# Reading a minibinder's interface with ClpS

The surface this binder covers is a stretch of loop and two neighbouring helices on ClpS, the ATP-dependent Clp protease adaptor from a Rhodothermales bacterium. The 71-residue minibinder meets it with an N-terminal loop and two helices of its own. All structures and binding outcomes here are computed predictions, not measurements.

Target: MRMEEQIAVAVEVDEAPEEGVALGAPWFVILFNDEIHSFDEVVLQVMKATGCSMRRAASLTLKAHNSGQAGVYSGDIGECVRVQAVLSEIALRTELRG

Starting binder: FRGFDVDSPEGQALGREFMRRGTELLAAEEEAEDDEERRAEIDRRWDPLLELLPELIRMSLEARARRRAAA

Predicted starting complex, target first:
């Protein structure tokens, strides 16, 4: 018997984002390849923007390099705009898709 | 993108090899789809590349810092 069933506690935590697998996240950040940036600087910036591991950042950077573009983040629009802003710090080309 | 921004010919060759092998592994991951044994094998092949990656990154940061100091 579940007496106090509903948990109506508003958790104040906002600094604990989830992994990159986001069910129900309708927005995506697309990173485009260019001939200006070095591979290493893109890897580092993707890590900074998304918080992902170096392996994942290198994988995403390779995908963008090889295919011309890669989706590097998914989430709500506010999160995606923040990620896009960080990528833009070094003038990377990105697109927000929703 | 350009390759890794490193100064030495050895670093440049290592950077090219990283990108070549990483590309092969990404393609292999796509072919494996949900085959857990193939994916586990591919993950093991990533290990040596992941050991190289921090070194390549360090080399590139040092090269960039040296060029800025010379400017």
């Amino acid at each position: 018997m579940r007496m106090e069933e509903q948990i109506a506690v508003a958790v104040e935590v906002d600094e604990a984002p989830e992994e990159g697998v986001a069910l129900g996240a309708p927005w995506f950040v697309i990173l485009f390849n260019d001939e200006i940036h070095s591979f290493d600087e893109v890897v580092l910036q993707v890590m900074k923007a998304t918080g992902c591991s170096m392996r994942r950042a290198a994988s995403l950077t390779l995908k963008a390099h090889n295919s011309g573009q890669a989706g590097v983040y998914s989430g709500d629009i506010g999160e995606c705009v923040r990620v896009q802003a960080v990528l833009s710090e070094i003038a990377l080309r990105t697109e927000l898709r929703g | 993108f350009r390759g890794f921004d490193v100064d030495s010919p050895e670093g440049q060759a290592l950077g090219r090899e990283f990108m070549r092998r990483g590309t092969e592994l990404l393609a292999a991951e796509e072919e494996a789809e949900d085959d857990e044994e193939r994916r586990a094998e591919i993950d093991r092949r990533w290990d040596p590349l992941l050991e190289l990656l921090p070194e390549l990154i360090r080399m590139s940061l040092e090269a960039r810092a040296r060029r800025r100091a010379a400017a």

The binder's Phe1 sits among target residues including Asn33, Asp34, Val42 and His65. Its helix 1 passes target Phe39 and Leu62, while its helix 2 runs over target Asp40, Leu44, Met54 and Arg55.

Replacements are always in the binder. Each variant is built on, and compared with, the working design, meaning the best one so far.

## The N-terminal loop and helix 2

What F4Y+I57M does to predicted binding is weaken it greatly. In the loop, Tyr4 lies against target Phe39 and Asp40 just as Phe4 does. On helix 2, Met57 keeps the contacts of Ile57 with target Asp40, Leu44 and Met54 and also reaches Val43. The added hydroxyl or the more flexible methionine may fit poorly, but the contacts don't explain the drop.

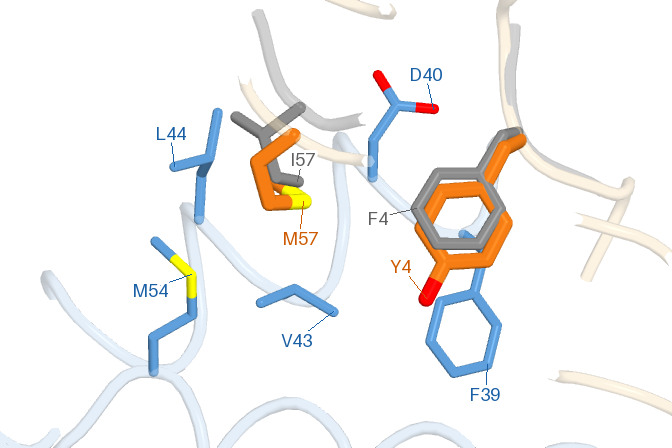
Binder replacements I57M and F4Y beside target Phe39, Asp40, Val43, Leu44 and Met54, with old side chains gray, new ones orange and target residues blue. The close-ups each come from a single predicted structure, whose polar contacts are dashed; the text goes by what most predictions agree on, which may be fewer bonds.

With F4H+L50V, this binder is predicted to grip the target worse. His4 keeps its packing and adds a hydrogen bond to target Asp40, and Val50 still touches target Arg55. However, Asp40 loses its hydrogen bond from binder Ser60 and its salt bridge with binder Arg64. Giving up a charge pair may cost more than the new bond returns.

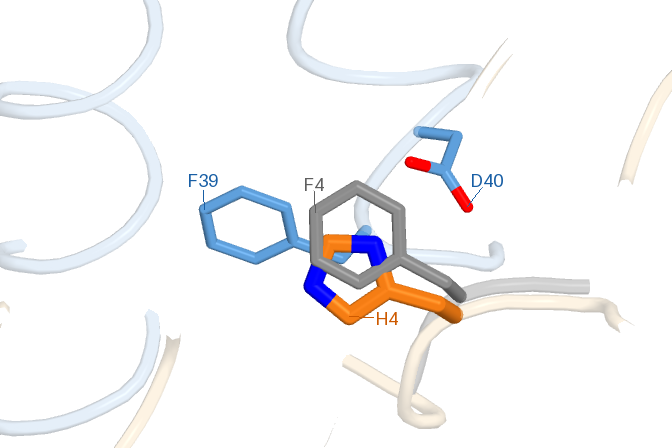
F4H beside target Phe39 and Asp40.

Basically, F1G+L50S leaves predicted binding about where it is. Gly1 gives up all the ring's packing, Ser50 only grazes target Arg55, and binder Ser60 loses its hydrogen bond. The first residue's backbone bonds to target Asn33, Asp34 and His65 survive, which suggests that they matter more in this model than the side chain does. The working design stays unchanged.

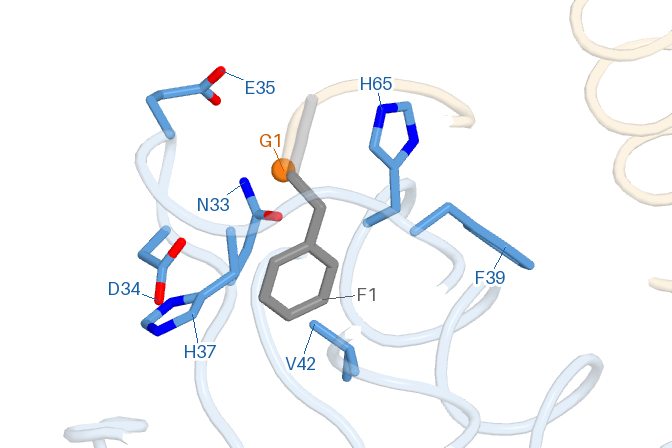
F1G among target Asn33, Asp34, His37, Phe39, Val42 and His65.

On this prediction, F1L+R64W would make binding weaker. Leu1 keeps those backbone bonds and rests against target His37, Phe39, Val42 and His65. Trp64 cannot replace arginine's salt bridge to target Asp40 and finds no lasting contact. Since even glycine is tolerated at position 1, the lost charge is the likelier cause, though a backbone bond from binder Arg2 to target Phe39 also goes.

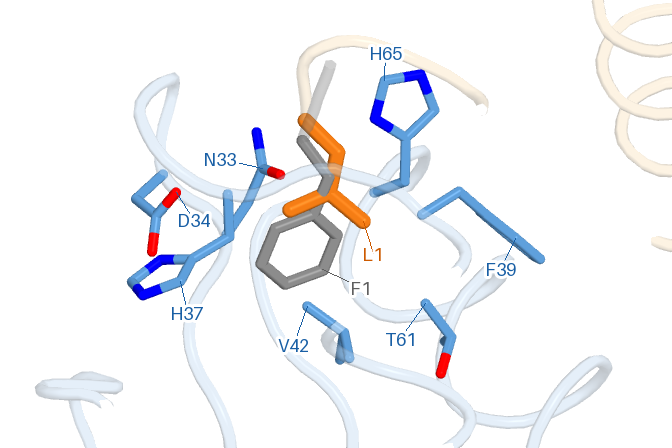
F1L among target Asn33, Asp34, His37, Phe39, Val42, Thr61 and His65.

## Helix 1 and the loop's second residue

M19N+T23N comes out as affinity-reducing in the model. Asn23 preserves threonine's hydrogen bond to target Asn66. Met19 spans target Phe39, Leu62 and His65, whereas the shorter, polar Asn19 merely brushes the first two, and binder Phe18 also slips off Phe39. Poorer coverage of this largely hydrophobic patch is a plausible reason.

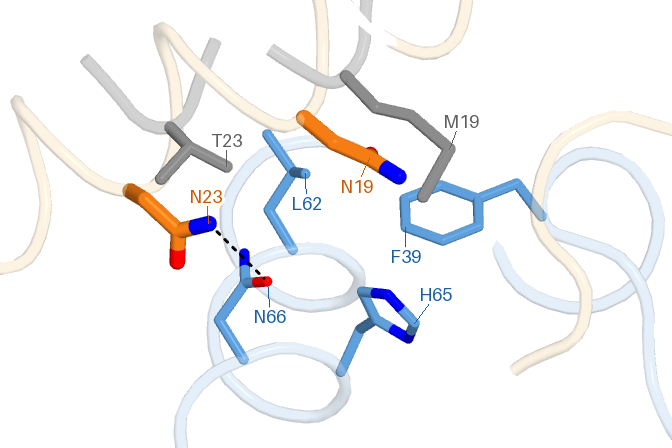
M19N and T23N beside target Phe39, Leu62, His65 and Asn66.

For this binder, R2A is predicted to hinder binding. Ala2 retains the backbone bonds to target His37 and Phe39, but loses arginine's packing against target Ile36 and Ser38 and its hydrogen bond to the Ile36 backbone. As a lone replacement, it shows that this side chain contributes to the modelled interface.

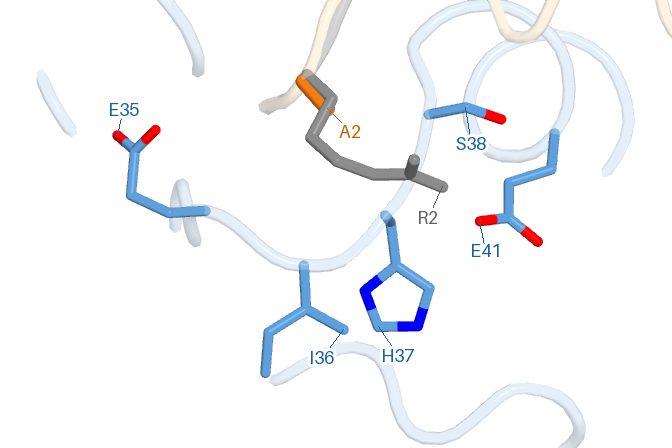
R2A beside target Glu35, Ile36, His37, Ser38 and Glu41.

What R2F+F18A does to predicted binding is leave it roughly as is. Phe2 cannot form arginine's side-chain hydrogen bond, yet it covers target Ile36, His37 and Ser38, so bulk may count for more than charge here. On helix 1, Ala18 lets go of target Phe39. Either that contact is dispensable or the two replacements offset each other, and neither is carried forward.

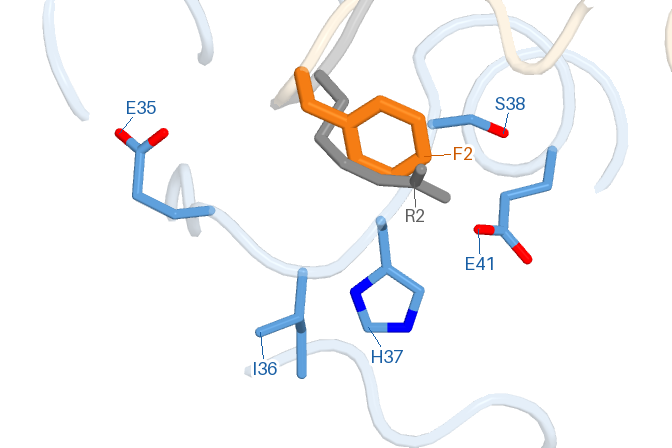
R2F beside target Glu35, Ile36, His37, Ser38 and Glu41.

## Helix 2 around target Met54

With L53R, this binder is predicted to grip the target far worse. Leu53 rests on target Met54 and Ala58, while with Arg53 the model cannot place the binder reliably. A long, positive side chain probably suits this nonpolar spot badly, especially with target Arg55 nearby.

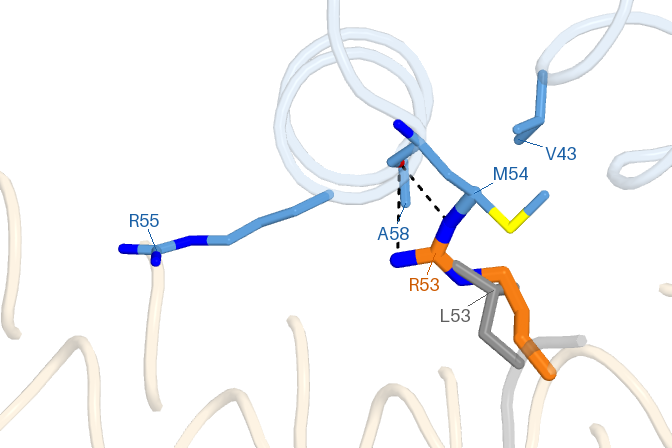
L53R beside target Val43, Met54, Arg55 and Ala58.

Basically, I57L pushes predicted binding upward. Leucine touches the same target residues as isoleucine: Asp40, Leu44 and Met54. The contacts therefore don't explain the gain, which may come from the shifted branch point or from leucine's greater liking for helices. This variant becomes the working design.

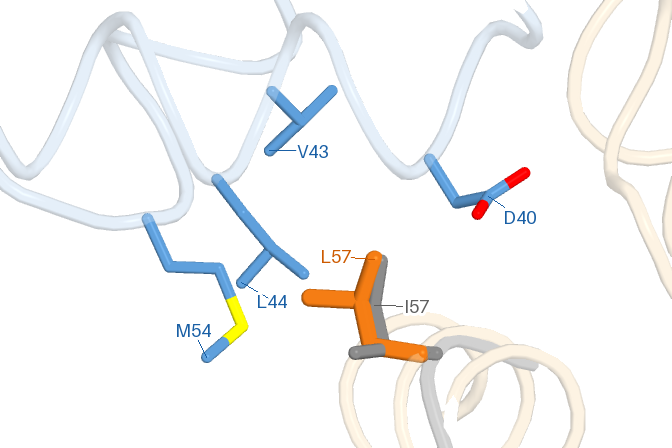
I57L beside target Asp40, Val43, Leu44 and Met54.

On this prediction, D43S+L57A would make binding much weaker. Binder Asp43, on helix 2, forms a salt bridge with target Arg55, which Ser43 reduces to a hydrogen bond. Ala57 is too short for target Leu44 and Met54 and hardly reaches Asp40. The binder's loop also loses backbone bonds to target Phe39 and Asp40. Both the lost charge and the lost hydrophobic bulk could contribute.

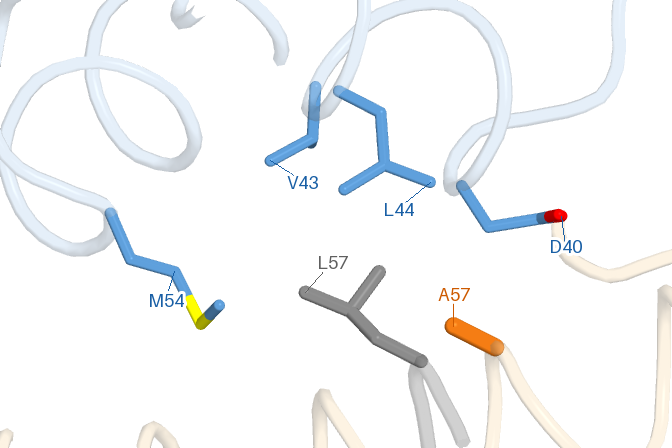
L57A beside target Asp40, Val43, Leu44 and Met54.

## The first residue's pocket and the helix contacts

The model marks F1W+D5N as affinity-reducing. Trp1 extends the pocket contacts to target Phe32, His37, Phe39 and Leu92 and donates a hydrogen bond to the Thr61 backbone. Asn5 keeps the backbone bond to target Asp40, but binder Arg2 loses its own to Phe39. The larger ring may displace the loop, or the charge on Asp5 may matter. Either way, more contacts need not mean a better design.

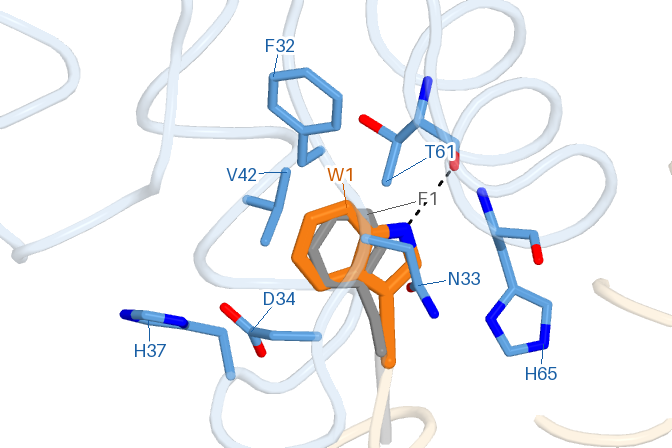
F1W among target Phe32, Asn33, Asp34, His37, Val42, Thr61 and His65.

For this binder, F18V+R64H is predicted to hinder binding severely. Val18 loses the ring's contacts with target Phe39 and Ala58, and the shorter, mostly neutral His64 loses the salt bridge to target Asp40. Alanine is tolerated at position 18 in another pairing, while the earlier variants lacking this bridge also fare worse. That points toward Arg64 without isolating it.

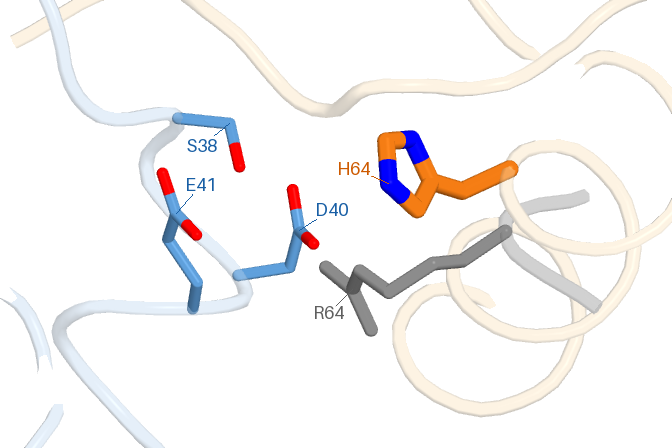
R64H beside target Ser38, Asp40 and Glu41.

What F1D+L53Y does to predicted binding is weaken it sharply. No dependable binding arrangement emerges, so there are no new contacts to read. Asp1 would bring a negative charge into a partly hydrophobic pocket beside target Asp34, and Tyr53 would put a bulky ring where leucine meets target Met54. Either could be responsible.

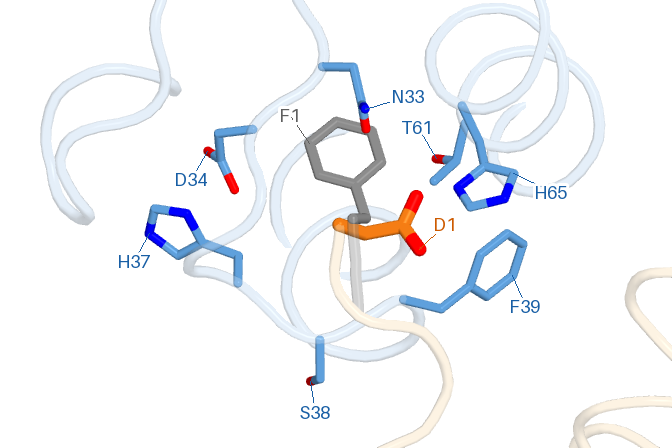
F1D among target Asn33, Asp34, His37, Ser38, Phe39, Thr61 and His65.

With F1Y+W46Y, this binder is expected to grip the target worse. Tyr1 keeps most of the pocket contacts, and its hydroxyl bonds to the backbone of target Phe32. On helix 2, Tyr46 loses tryptophan's light touch on target Arg55 and Leu62. Binder Arg2 also stops packing against target Ile36 and His37, and binder Met19 leaves Leu62. Those indirect losses may outweigh the new bond.

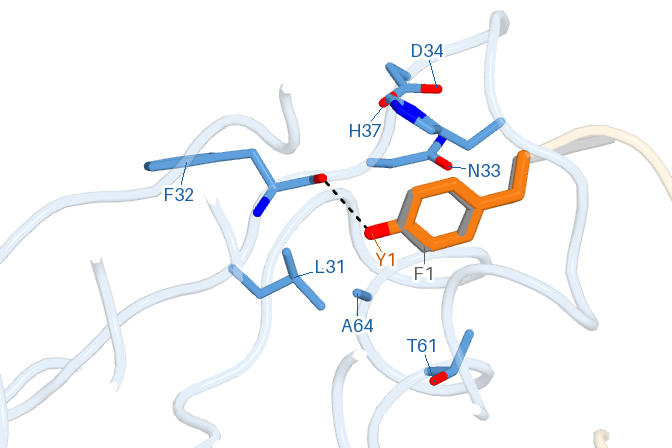
F1Y among target Leu31, Phe32, Asn33, Asp34, His37, Thr61 and Ala64.

## Along helix 2

Basically, R39W+S60A moves predicted binding upward. Binder position 39 makes no sustained target contact as arginine or tryptophan. Ala60 still sits against target Asp40 but cannot hydrogen-bond to it, and binder Leu26 picks up target Ser59. Alanine may steady the helix, although the contacts offer no clear explanation and neither replacement can take sole credit. Both enter the working design.

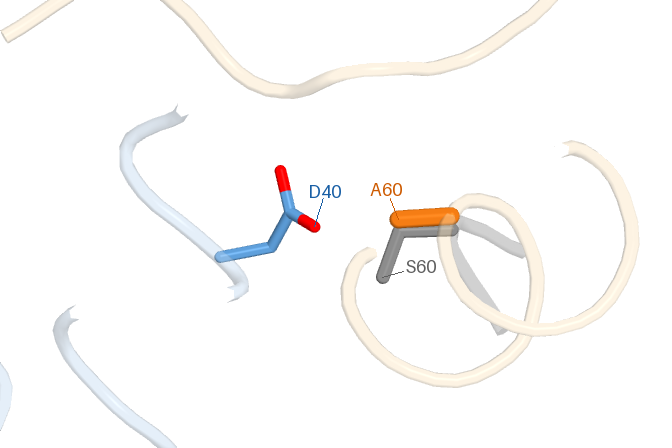
S60A beside target Asp40.

On this prediction, P54R+L57I would make binding stronger. Binder Arg54 lies against target Met54, as the proline does, and the restored Ile57 touches target Leu44 and Met54 but not Asp40. Binder Trp46 gains target Ala58 and binder Leu50 gains Met54, while a few loop and helix 1 contacts go. Removing a proline may let helix 2 settle better. That would fit leucine's earlier advantage over isoleucine, but P54R is not tested alone. Both are carried forward.

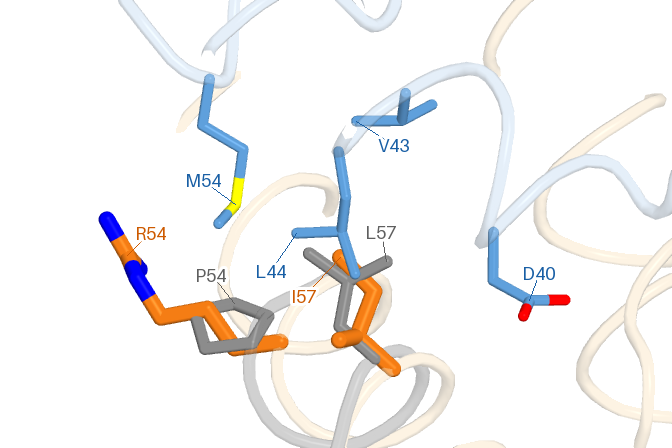
L57I and P54R beside target Asp40, Val43, Leu44 and Met54.

## Target Leu62 and the loop around target Ile36

M19F is essentially affinity-neutral in the model. The ring covers the same target residues as methionine, Phe39, Leu62 and His65, and binder Phe18 gains a contact with Leu62. Taken with the asparagine variant, this suggests that the patch wants a sizeable hydrophobic group, whether aromatic or not. Met19 stays.

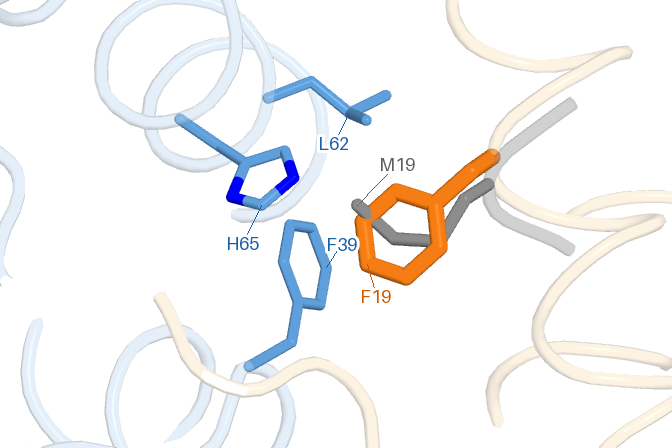
M19F beside target Phe39, Leu62 and His65.

For this binder, R2K is predicted to be about binding-neutral. Lys2 keeps the hydrogen bond to the target Ile36 backbone and the packing on Ile36 and His37, trading Ser38 for Glu35. One long, basic side chain seems to stand in for the other, and Arg2 is retained.

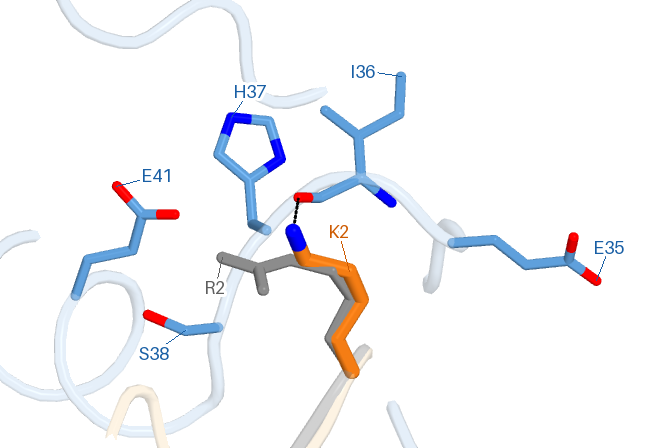
R2K beside target Glu35, Ile36, His37, Ser38 and Glu41.

What R2K+E33G does to predicted binding is leave it much the same. Lys2 again lies along target Ile36 and His37, this time with an added backbone bond to target Phe39. Binder position 33 sits in a loop and has no persistent target contact as glutamate or glycine, which fits the lack of effect. Neither replacement is kept.

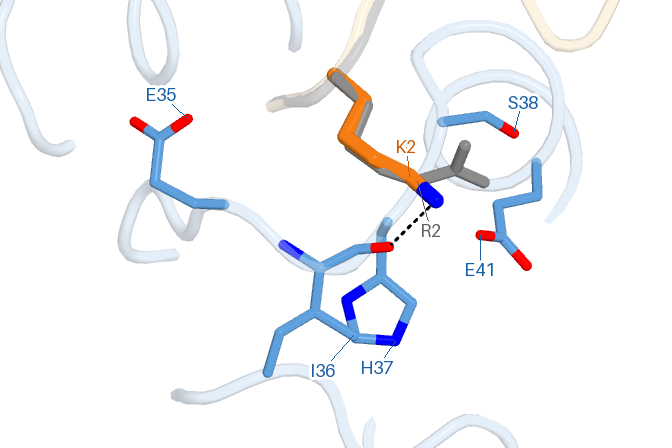
R2K, from the variant that also carries E33G, beside target Glu35, Ile36, His37, Ser38 and Glu41.

## What ClpS wants from a binder

The best design overall carries R39W+P54R+S60A, with position 57 back at isoleucine. Its predicted binding is far better than the starting binder's, and its interface is modelled with confidence.

Final binder: FRGFDVDSPEGQALGREFMRRGTELLAAEEEAEDDEERWAEIDRRWDPLLELLRELIRMALEARARRRAAA

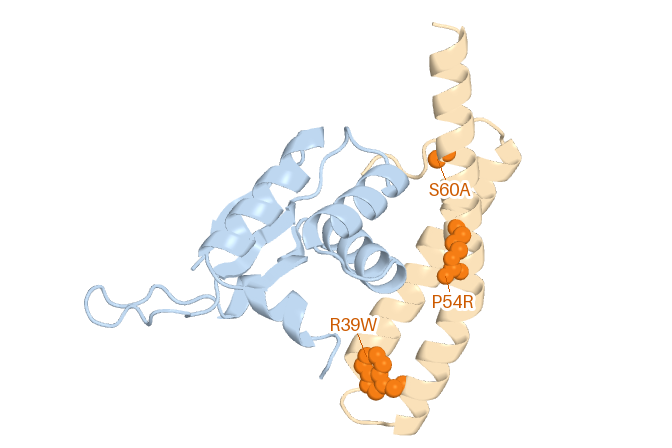
The whole final complex, with the target pale blue, the binder pale orange and side chains that differ from the start as orange spheres.

The predictions favor an N-terminal loop whose backbone bonds to target Asn33, Asp34, His37, Phe39, Asp40 and His65. Phenylalanine suits binder position 1, though glycine is tolerated, and no variant with another residue there improves on it. Position 2 needs a large side chain along target Ile36: arginine, lysine or perhaps phenylalanine, but not alanine.

On the binder's helices, they favor methionine or phenylalanine at 19 over target Phe39 and Leu62, leucine at 53 against target Met54, and leucine or isoleucine at 57 against target Leu44 and Met54. Binder Arg64 facing target Asp40 and binder Asp43 facing target Arg55 look worth keeping, as do Trp39, Arg54 and Ala60, although all that evidence comes from paired replacements.

The clearest thing to avoid is arginine at binder position 53. The predictions also argue against shrinking 19 or 57, breaking either of those salt bridges, and adding bulk or hydrogen bonds where existing contacts are lost in exchange.